Student: This site has a phenylalanine exposed on a helix at the very start of the target chain. The target is an RTX toxin-activating lysine-acyltransferase from Candidatus Rhodobacter lobularis, possibly just one domain, and the design is an 81-residue minibinder.

Target: MSFLYLRSGRHQNEPLKQIRRLIQPPVDLGFYKILELDGVPRAAVLWAFLNPETEHDLVHHGRILPKSWLSGDRMWIVEIIAPYNQQLGATAMNWLRRAVPEDVKRVRYMRTTPGRQNRIVEVSRGPGAIRGAKVISPADL

Starting design: MSVKEALEEMAKKLKRYNPNYSASEIEFPVGILAVLLEGLGYDPKTSNVSQKELDRLFRLIIKAVDSDVTMKQLIAQAKAN

Computed backbone of the complex, before any changes:
Amino acid sequence: MSFLYLRSGRHQNEPLKQIRRLIQPPVDLGFYKILELDGVPRAAVLWAFLNPETEHDLVHHGRILPKSWLSGDRMWIVEIIAPYNQQLGATAMNWLRRAVPEDVKRVRYMRTTPGRQNRIVEVSRGPGAIRGAKVISPADL
Amino acid sequence: MSVKEALEEMAKKLKRYNPNYSASEIEFPVGILAVLLEGLGYDPKTSNVSQKELDRLFRLIIKAVDSDVTMKQLIAQAKAN
């Protein structure tokens, strides 16, 4: 996981101690998955389980305090990093949709598109849930 | 040793260096080594890493991991030495 961040051009000029603080909580909690091609790490997915207050902070301020990565039961995909091939991000998301624990009823993530407002996508499952994706405005959280 | 074996040996060296290291305290310096080896021109499939080289890079990484050094600066430092 750290390799993909450290390999990324976006992070090459950031202090190593700052990058370490960013990735420490999900790594120590095991809230990540590495996708490999030919035994080489190519993409990663990071997630968290948030309370409502941390969810609000993530949505509106783009941050999760280190102690808050496991603050509640609201599962969020926090980041997908694929520095070699953007199409591997979609592969990582598809893997995660299949791998979500059975006791998790919904997962949310932020969709960012250049030139468009951010949207929250919520995927739900289980009895009584609407299957498929639901779009939520950040203003409603 | 291979690049893969060097990464595995780095994890063992870190655990011996501080048995109380958490998962991230092991994983992060191993990630730094992977990028350093790439920046130094090692091919993950074909290159060999000597024990002497691994020990040298271990010492550089340990000093850098909690510092203001950037990954770009660390690669340059490793090439200079």

How does the binder sit?

Tutor: Its second helix lies against the target's helices, while a later loop runs along target residues 13 to 17. All structures and binding effects here come from computation, not measurement. Each mutant is compared with the working design, the best binder so far.

Student: Binder V35 packs against the target's F3, L6 and R7. What does V to I at position 35 do?

Tutor: Predicted binding is unchanged. Isoleucine keeps F3 and R7 but loses L6, and binder E38 stops packing against R7, so the extra carbon seems to buy nothing.

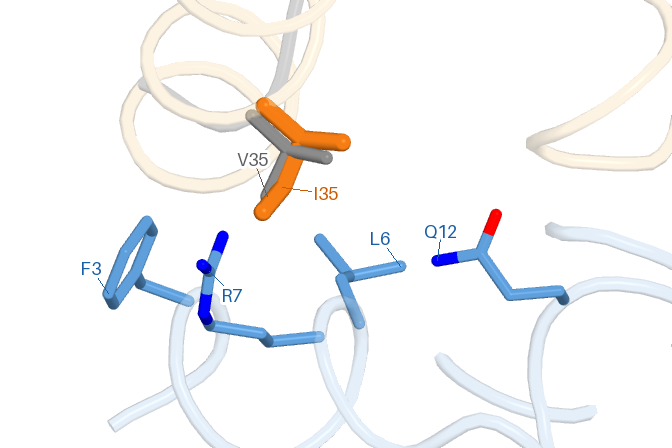
V to I at position 35 near target F3, L6 and R7, with the old side chain gray, the new one orange and target residues blue. Here and below, any dashes link polar atoms that lie close in one sampled model; only those that persist from model to model count as bonds in the text.

Student: K72 makes a backbone hydrogen bond with target Q12. What about K to G at position 72?

Tutor: The mutant scores about level. Glycine has no lasting contact, and binder M71 slips off target L6 and Q12, so this edge appears forgiving.

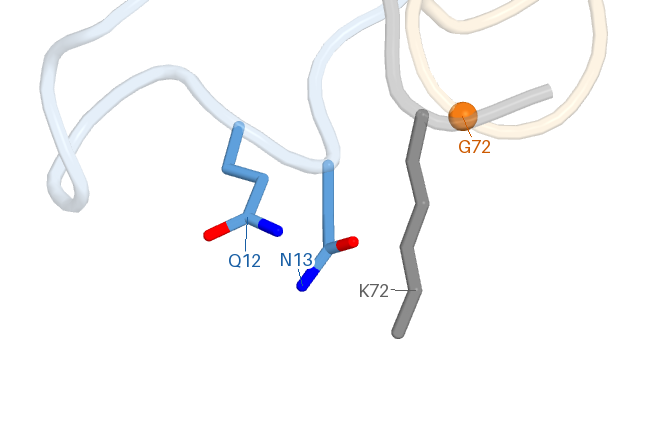
K to G at position 72, with target Q12 and N13.

Student: A23 only grazes the target's V27 and D28. How does A to R at position 23 fare?

Tutor: The predicted effect is neutral. Arginine packs against V27 and hydrogen-bonds to its backbone, but immobilizing a long, flexible side chain may cancel the gain.

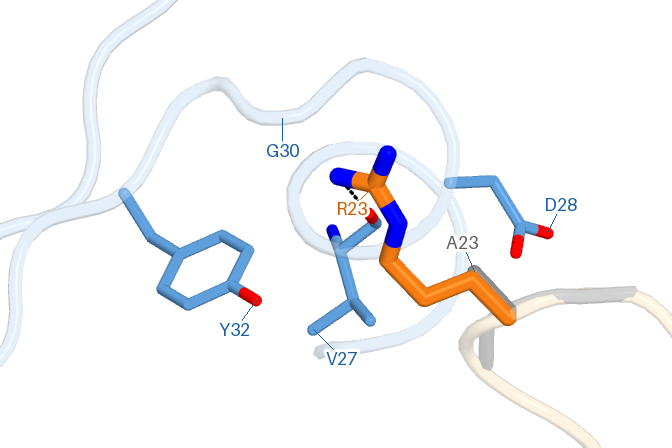
A to R at position 23, with target V27 and D28.

Student: A34 rests on target F3. And A to M at position 34?

Tutor: Predicted binding is improved, and this becomes the working design. Methionine keeps F3 and also reaches target P41, probably covering nonpolar surface that alanine is too short to bury.

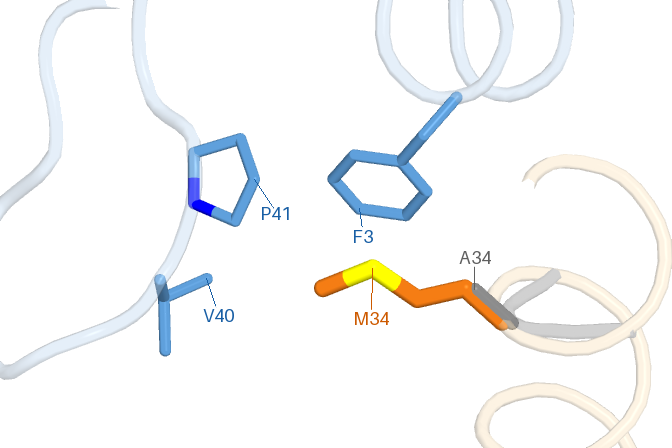
A to M at position 34, with target F3 and P41.

Student: F28 sits among the target's S2, L6, L16, I19, R20 and I23. What happens with F to G at position 28?

Tutor: That is predicted to destabilize the complex greatly. Glycine makes only a backbone hydrogen bond to S2, and binder E27 and I32 lose contacts too. A new backbone bond from binder V65 to target K17 doesn't compensate. Removing the ring likely empties a hydrophobic pocket, and glycine also tends to loosen helices.

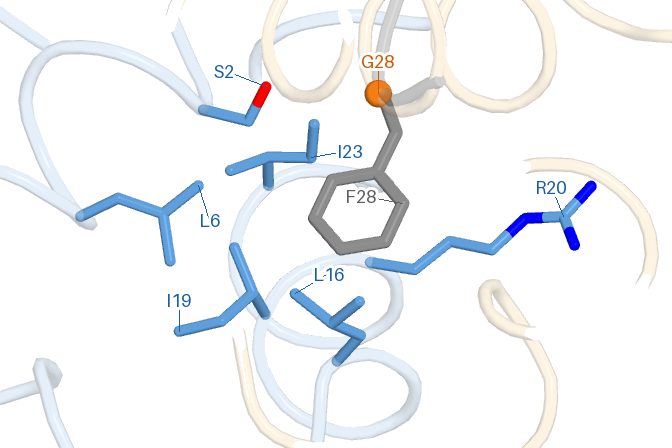
F to G at position 28, with target L6, L16, I19 and I23.

Student: K45, in a loop, forms a salt bridge with target D38. Does K to L at position 45 matter?

Tutor: Predicted binding stays about the same. Leucine finds no steady partner, suggesting that the bridge contributes little, as is common for charge pairs exposed to water.

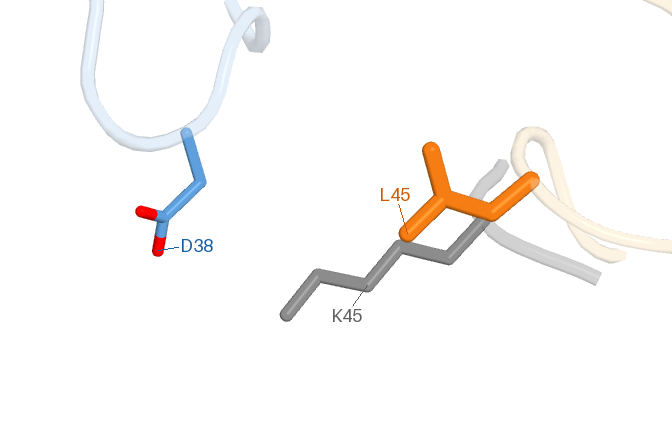
K to L at position 45, with target D38.

Student: E38 packs against target R7 and forms a salt bridge with it. What about E to R at position 38?

Tutor: It is expected to neither help nor hurt. The new arginine leaves R7 and lies against target F3, perhaps trading the bridge for packing of similar worth.

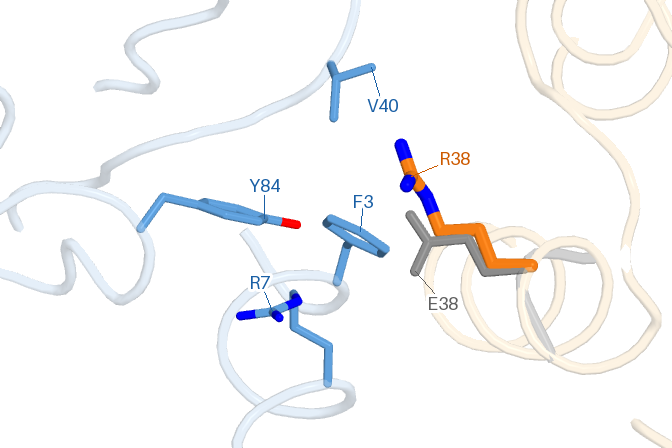
E to R at position 38, with target F3 and R7.

Student: G31 lightly brushes the target's S2, F3 and L6. What comes of G to A at position 31?

Tutor: The predicted effect is negative. Alanine packs against S2 and F3, but binder F28 loses target I23. The helices probably approach so closely here that even a methyl group shifts the ring in its pocket.

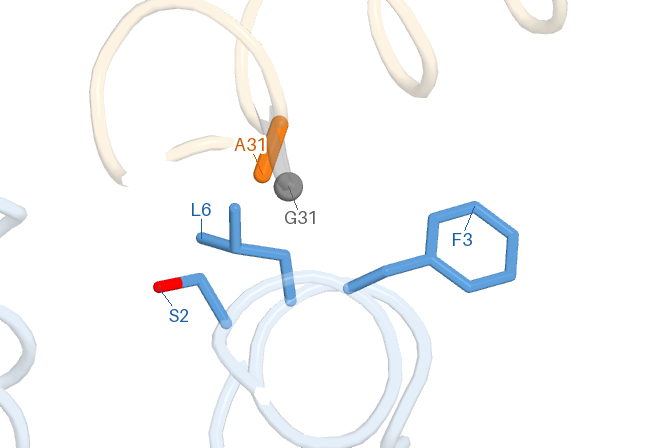
G to A at position 31, with target S2, F3 and L6.

Student: S67 pairs its backbone with that of target K17. And S to R at position 67?

Tutor: This mutant scores below the working design. Arginine only skims target P15, L16 and K17, and the backbone bond is gone, as is the one from binder K72 to target Q12. A bulky positive group near K17 may unsettle the loop.

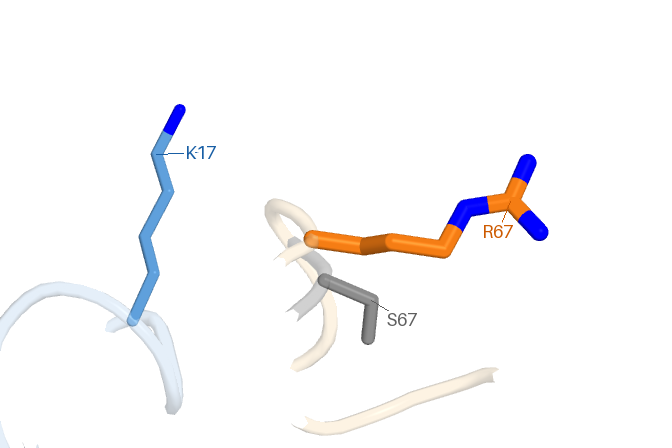
S to R at position 67, with target K17.

Student: D68 forms a salt bridge with that same lysine. What does D to N at position 68 do?

Tutor: It leaves predicted binding unchanged. Asparagine hydrogen-bonds to K17, so a neutral polar partner seems sufficient.

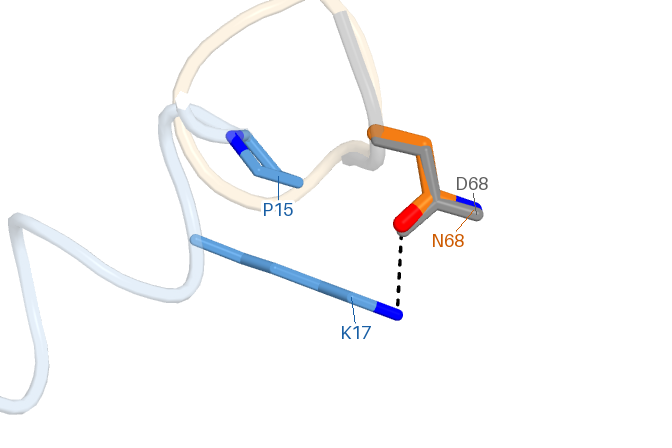
D to N at position 68, with target P15 and K17.

Student: E27 hydrogen-bonds to the backbone of target M1 and S2 and to the serine's side chain, and packs against both and V27. How about E to F at position 27?

Tutor: That is expected to hurt. Phenylalanine makes only faint contact with target S2 and Y32. The start of a helix exposes backbone NH groups, which a carboxylate can cap and this ring cannot, a likely reason for the loss.

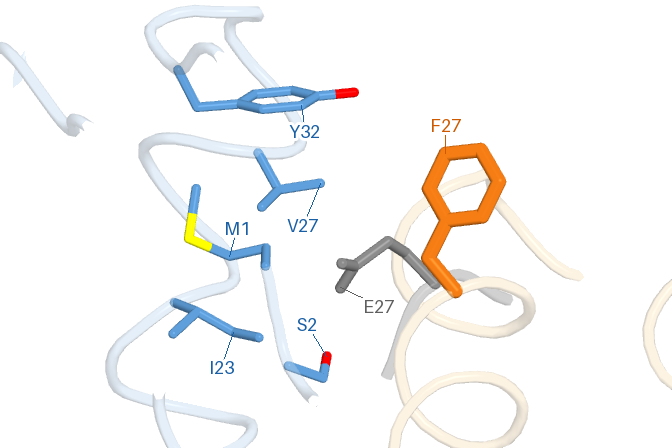
E to F at position 27, with target M1, S2, V27 and Y32.

Student: Binder S22, in a loop, hydrogen-bonds to target D28. What about S to K at position 22?

Tutor: The predicted effect is positive, so K22 joins M34 in the working design. Lysine packs against D28. Opposite charges may help, but no salt bridge appears in this mutant, so the reason is uncertain.

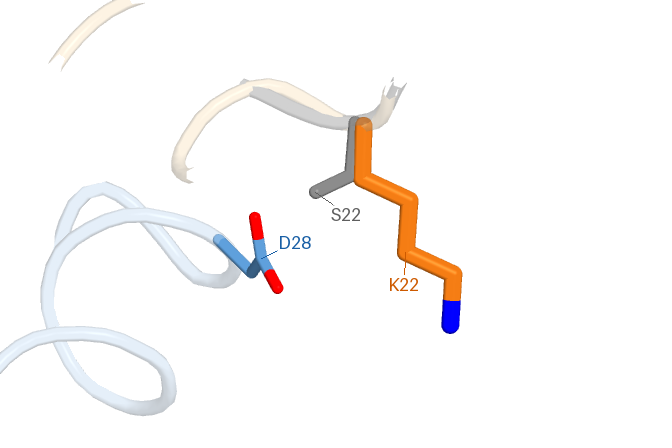
S to K at position 22, with target D28.

Student: V65, in the third helix, hardly contacts the target's L16, K17 and R20. And V to P at position 65?

Tutor: Predicted binding holds steady. The proline's backbone accepts a hydrogen bond from R20, while binder I32 loses target L16, and the two may offset each other.

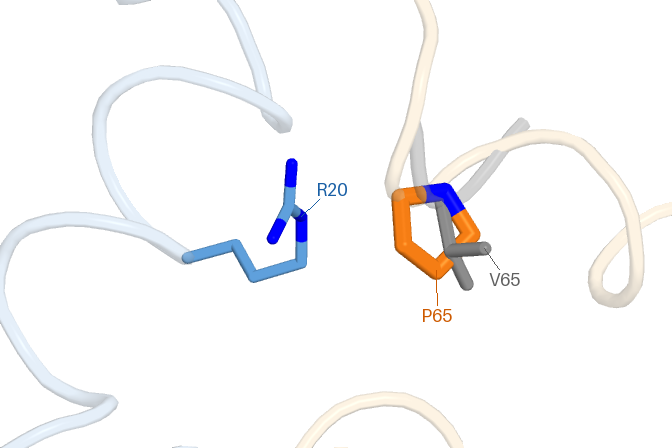
V to P at position 65, with target R20.

Student: E27 still hydrogen-bonds to target M1 and S2. How does E to Q at position 27 compare?

Tutor: Predicted binding is sharply reduced. Glutamine scarcely reaches M1, S2 or V27. Binder A23 and S24 lose their backbone bonds to target D28, and E38 stops packing against R7, although K22 gains a salt bridge with D28. Since glutamine is nearly glutamate's shape, the negative charge and two accepting oxygens are probably what count.

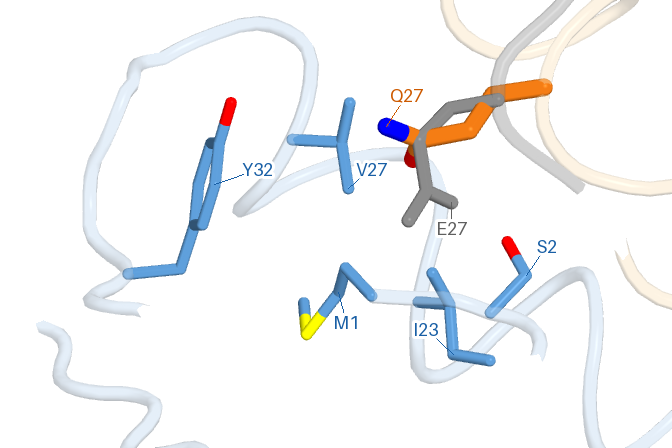
E to Q at position 27, with target M1, S2 and V27.

Student: E38 retains its packing and salt bridge with target R7. What happens with E to W at position 38?

Tutor: The mutation is predicted to stabilize the complex, and it is carried forward. Tryptophan gives up the bridge but still packs against R7. A broad aromatic face suits arginine, possibly through a cation–π interaction. As with the arginine mutant, the acid here looks dispensable.

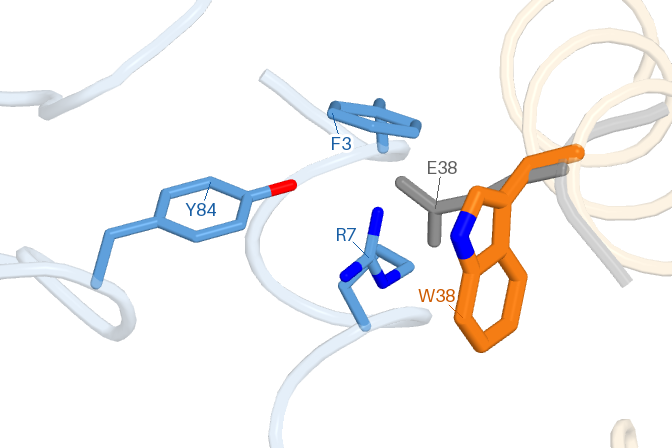
E to W at position 38, with target F3, R7 and Y84.

Student: K72 has its backbone bond to target Q12. What about K to Q at position 72?

Tutor: The two designs score about the same. Glutamine only brushes Q12. Together with the glycine result, this suggests that neither the lysine nor that bond carries much weight.

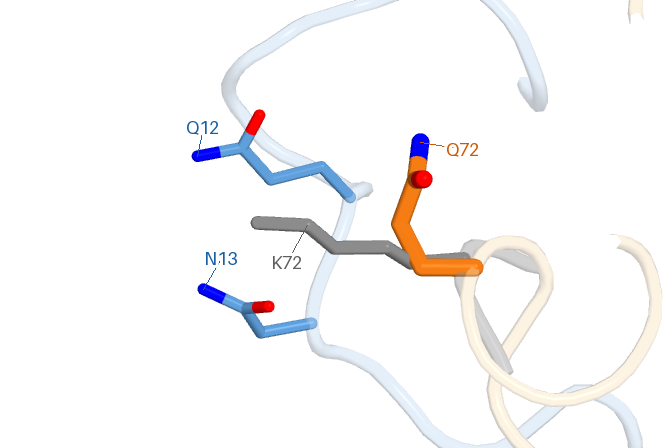
K to Q at position 72, with target Q12 and N13.

Student: L74, in the fourth helix, has just a glancing contact with target L16. And L to R at position 74?

Tutor: It scores far below the working design. No reliable bound arrangement emerges, so contacts can't explain the drop. Leucine may belong to the binder's own core, where a charge would disturb the fold.

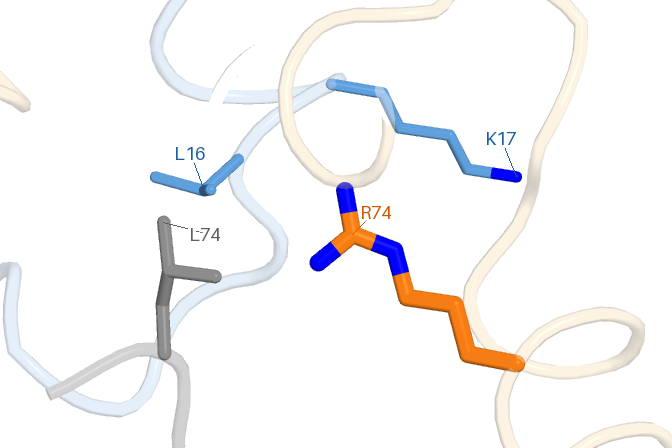
L to R at position 74, laid onto the earlier design's pose, with target L16 and K17.

Student: With E27 bonded to target M1 and S2, what does E to K at position 27 do?

Tutor: The predicted effect is strongly negative. Lysine is left just skimming target S2 and Y32. Binder A23 and S24 lose their backbone bonds to target D28, and V35 comes off R7. Like phenylalanine and glutamine, lysine lacks the carboxylate that this partly positive helix end appears to need.

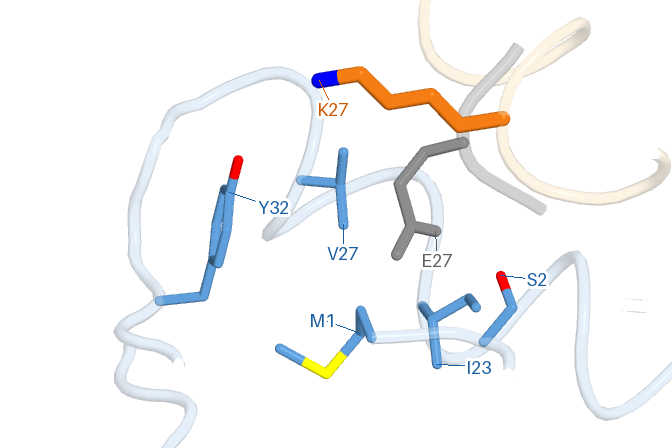
E to K at position 27, with target M1, S2 and Y32.

Student: Which design comes out best overall?

Tutor: The one combining A to M at position 34, S to K at position 22 and E to W at position 38. Its predicted binding is greatly improved over the start, and its interface is modelled with confidence.

Final design: MSVKEALEEMAKKLKRYNPNYKASEIEFPVGILMVLLWGLGYDPKTSNVSQKELDRLFRLIIKAVDSDVTMKQLIAQAKAN

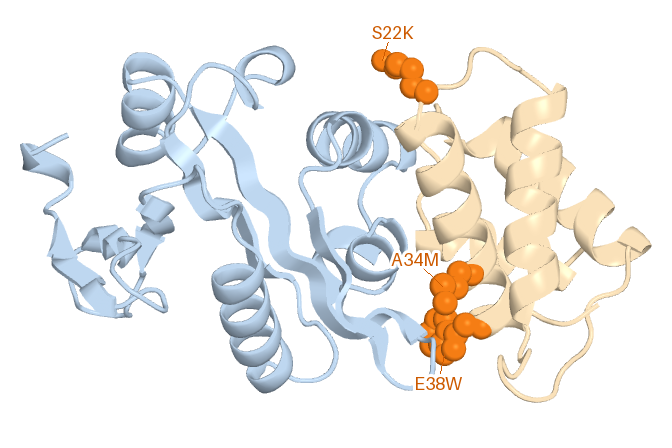
The final complex, with the target pale blue, the binder pale orange and side chains that differ from the start as orange spheres.

Student: So what does this target want from a binder?

Tutor: The predictions favor an interface built on the second helix: glutamate at 27 to cap the target's M1 and S2, phenylalanine at 28 to fill the pocket among target L6, L16, I19 and I23, and glycine at 31 to leave room. Around these, they favor methionine at 34 spanning target F3 and P41, tryptophan at 38 against target R7, and lysine at 22 beside target D28. In the later loop, serine at 67 keeps the backbone paired with target K17.

Binder positions 23, 35, 45, 65, 68 and 72 tolerate the substitutions tried, and the salt bridges at 38, 45 and 68 each appear expendable. The predictions argue against losing the acid at 27, stripping the ring from 28, adding bulk at 31, or putting arginine at 67 or 74.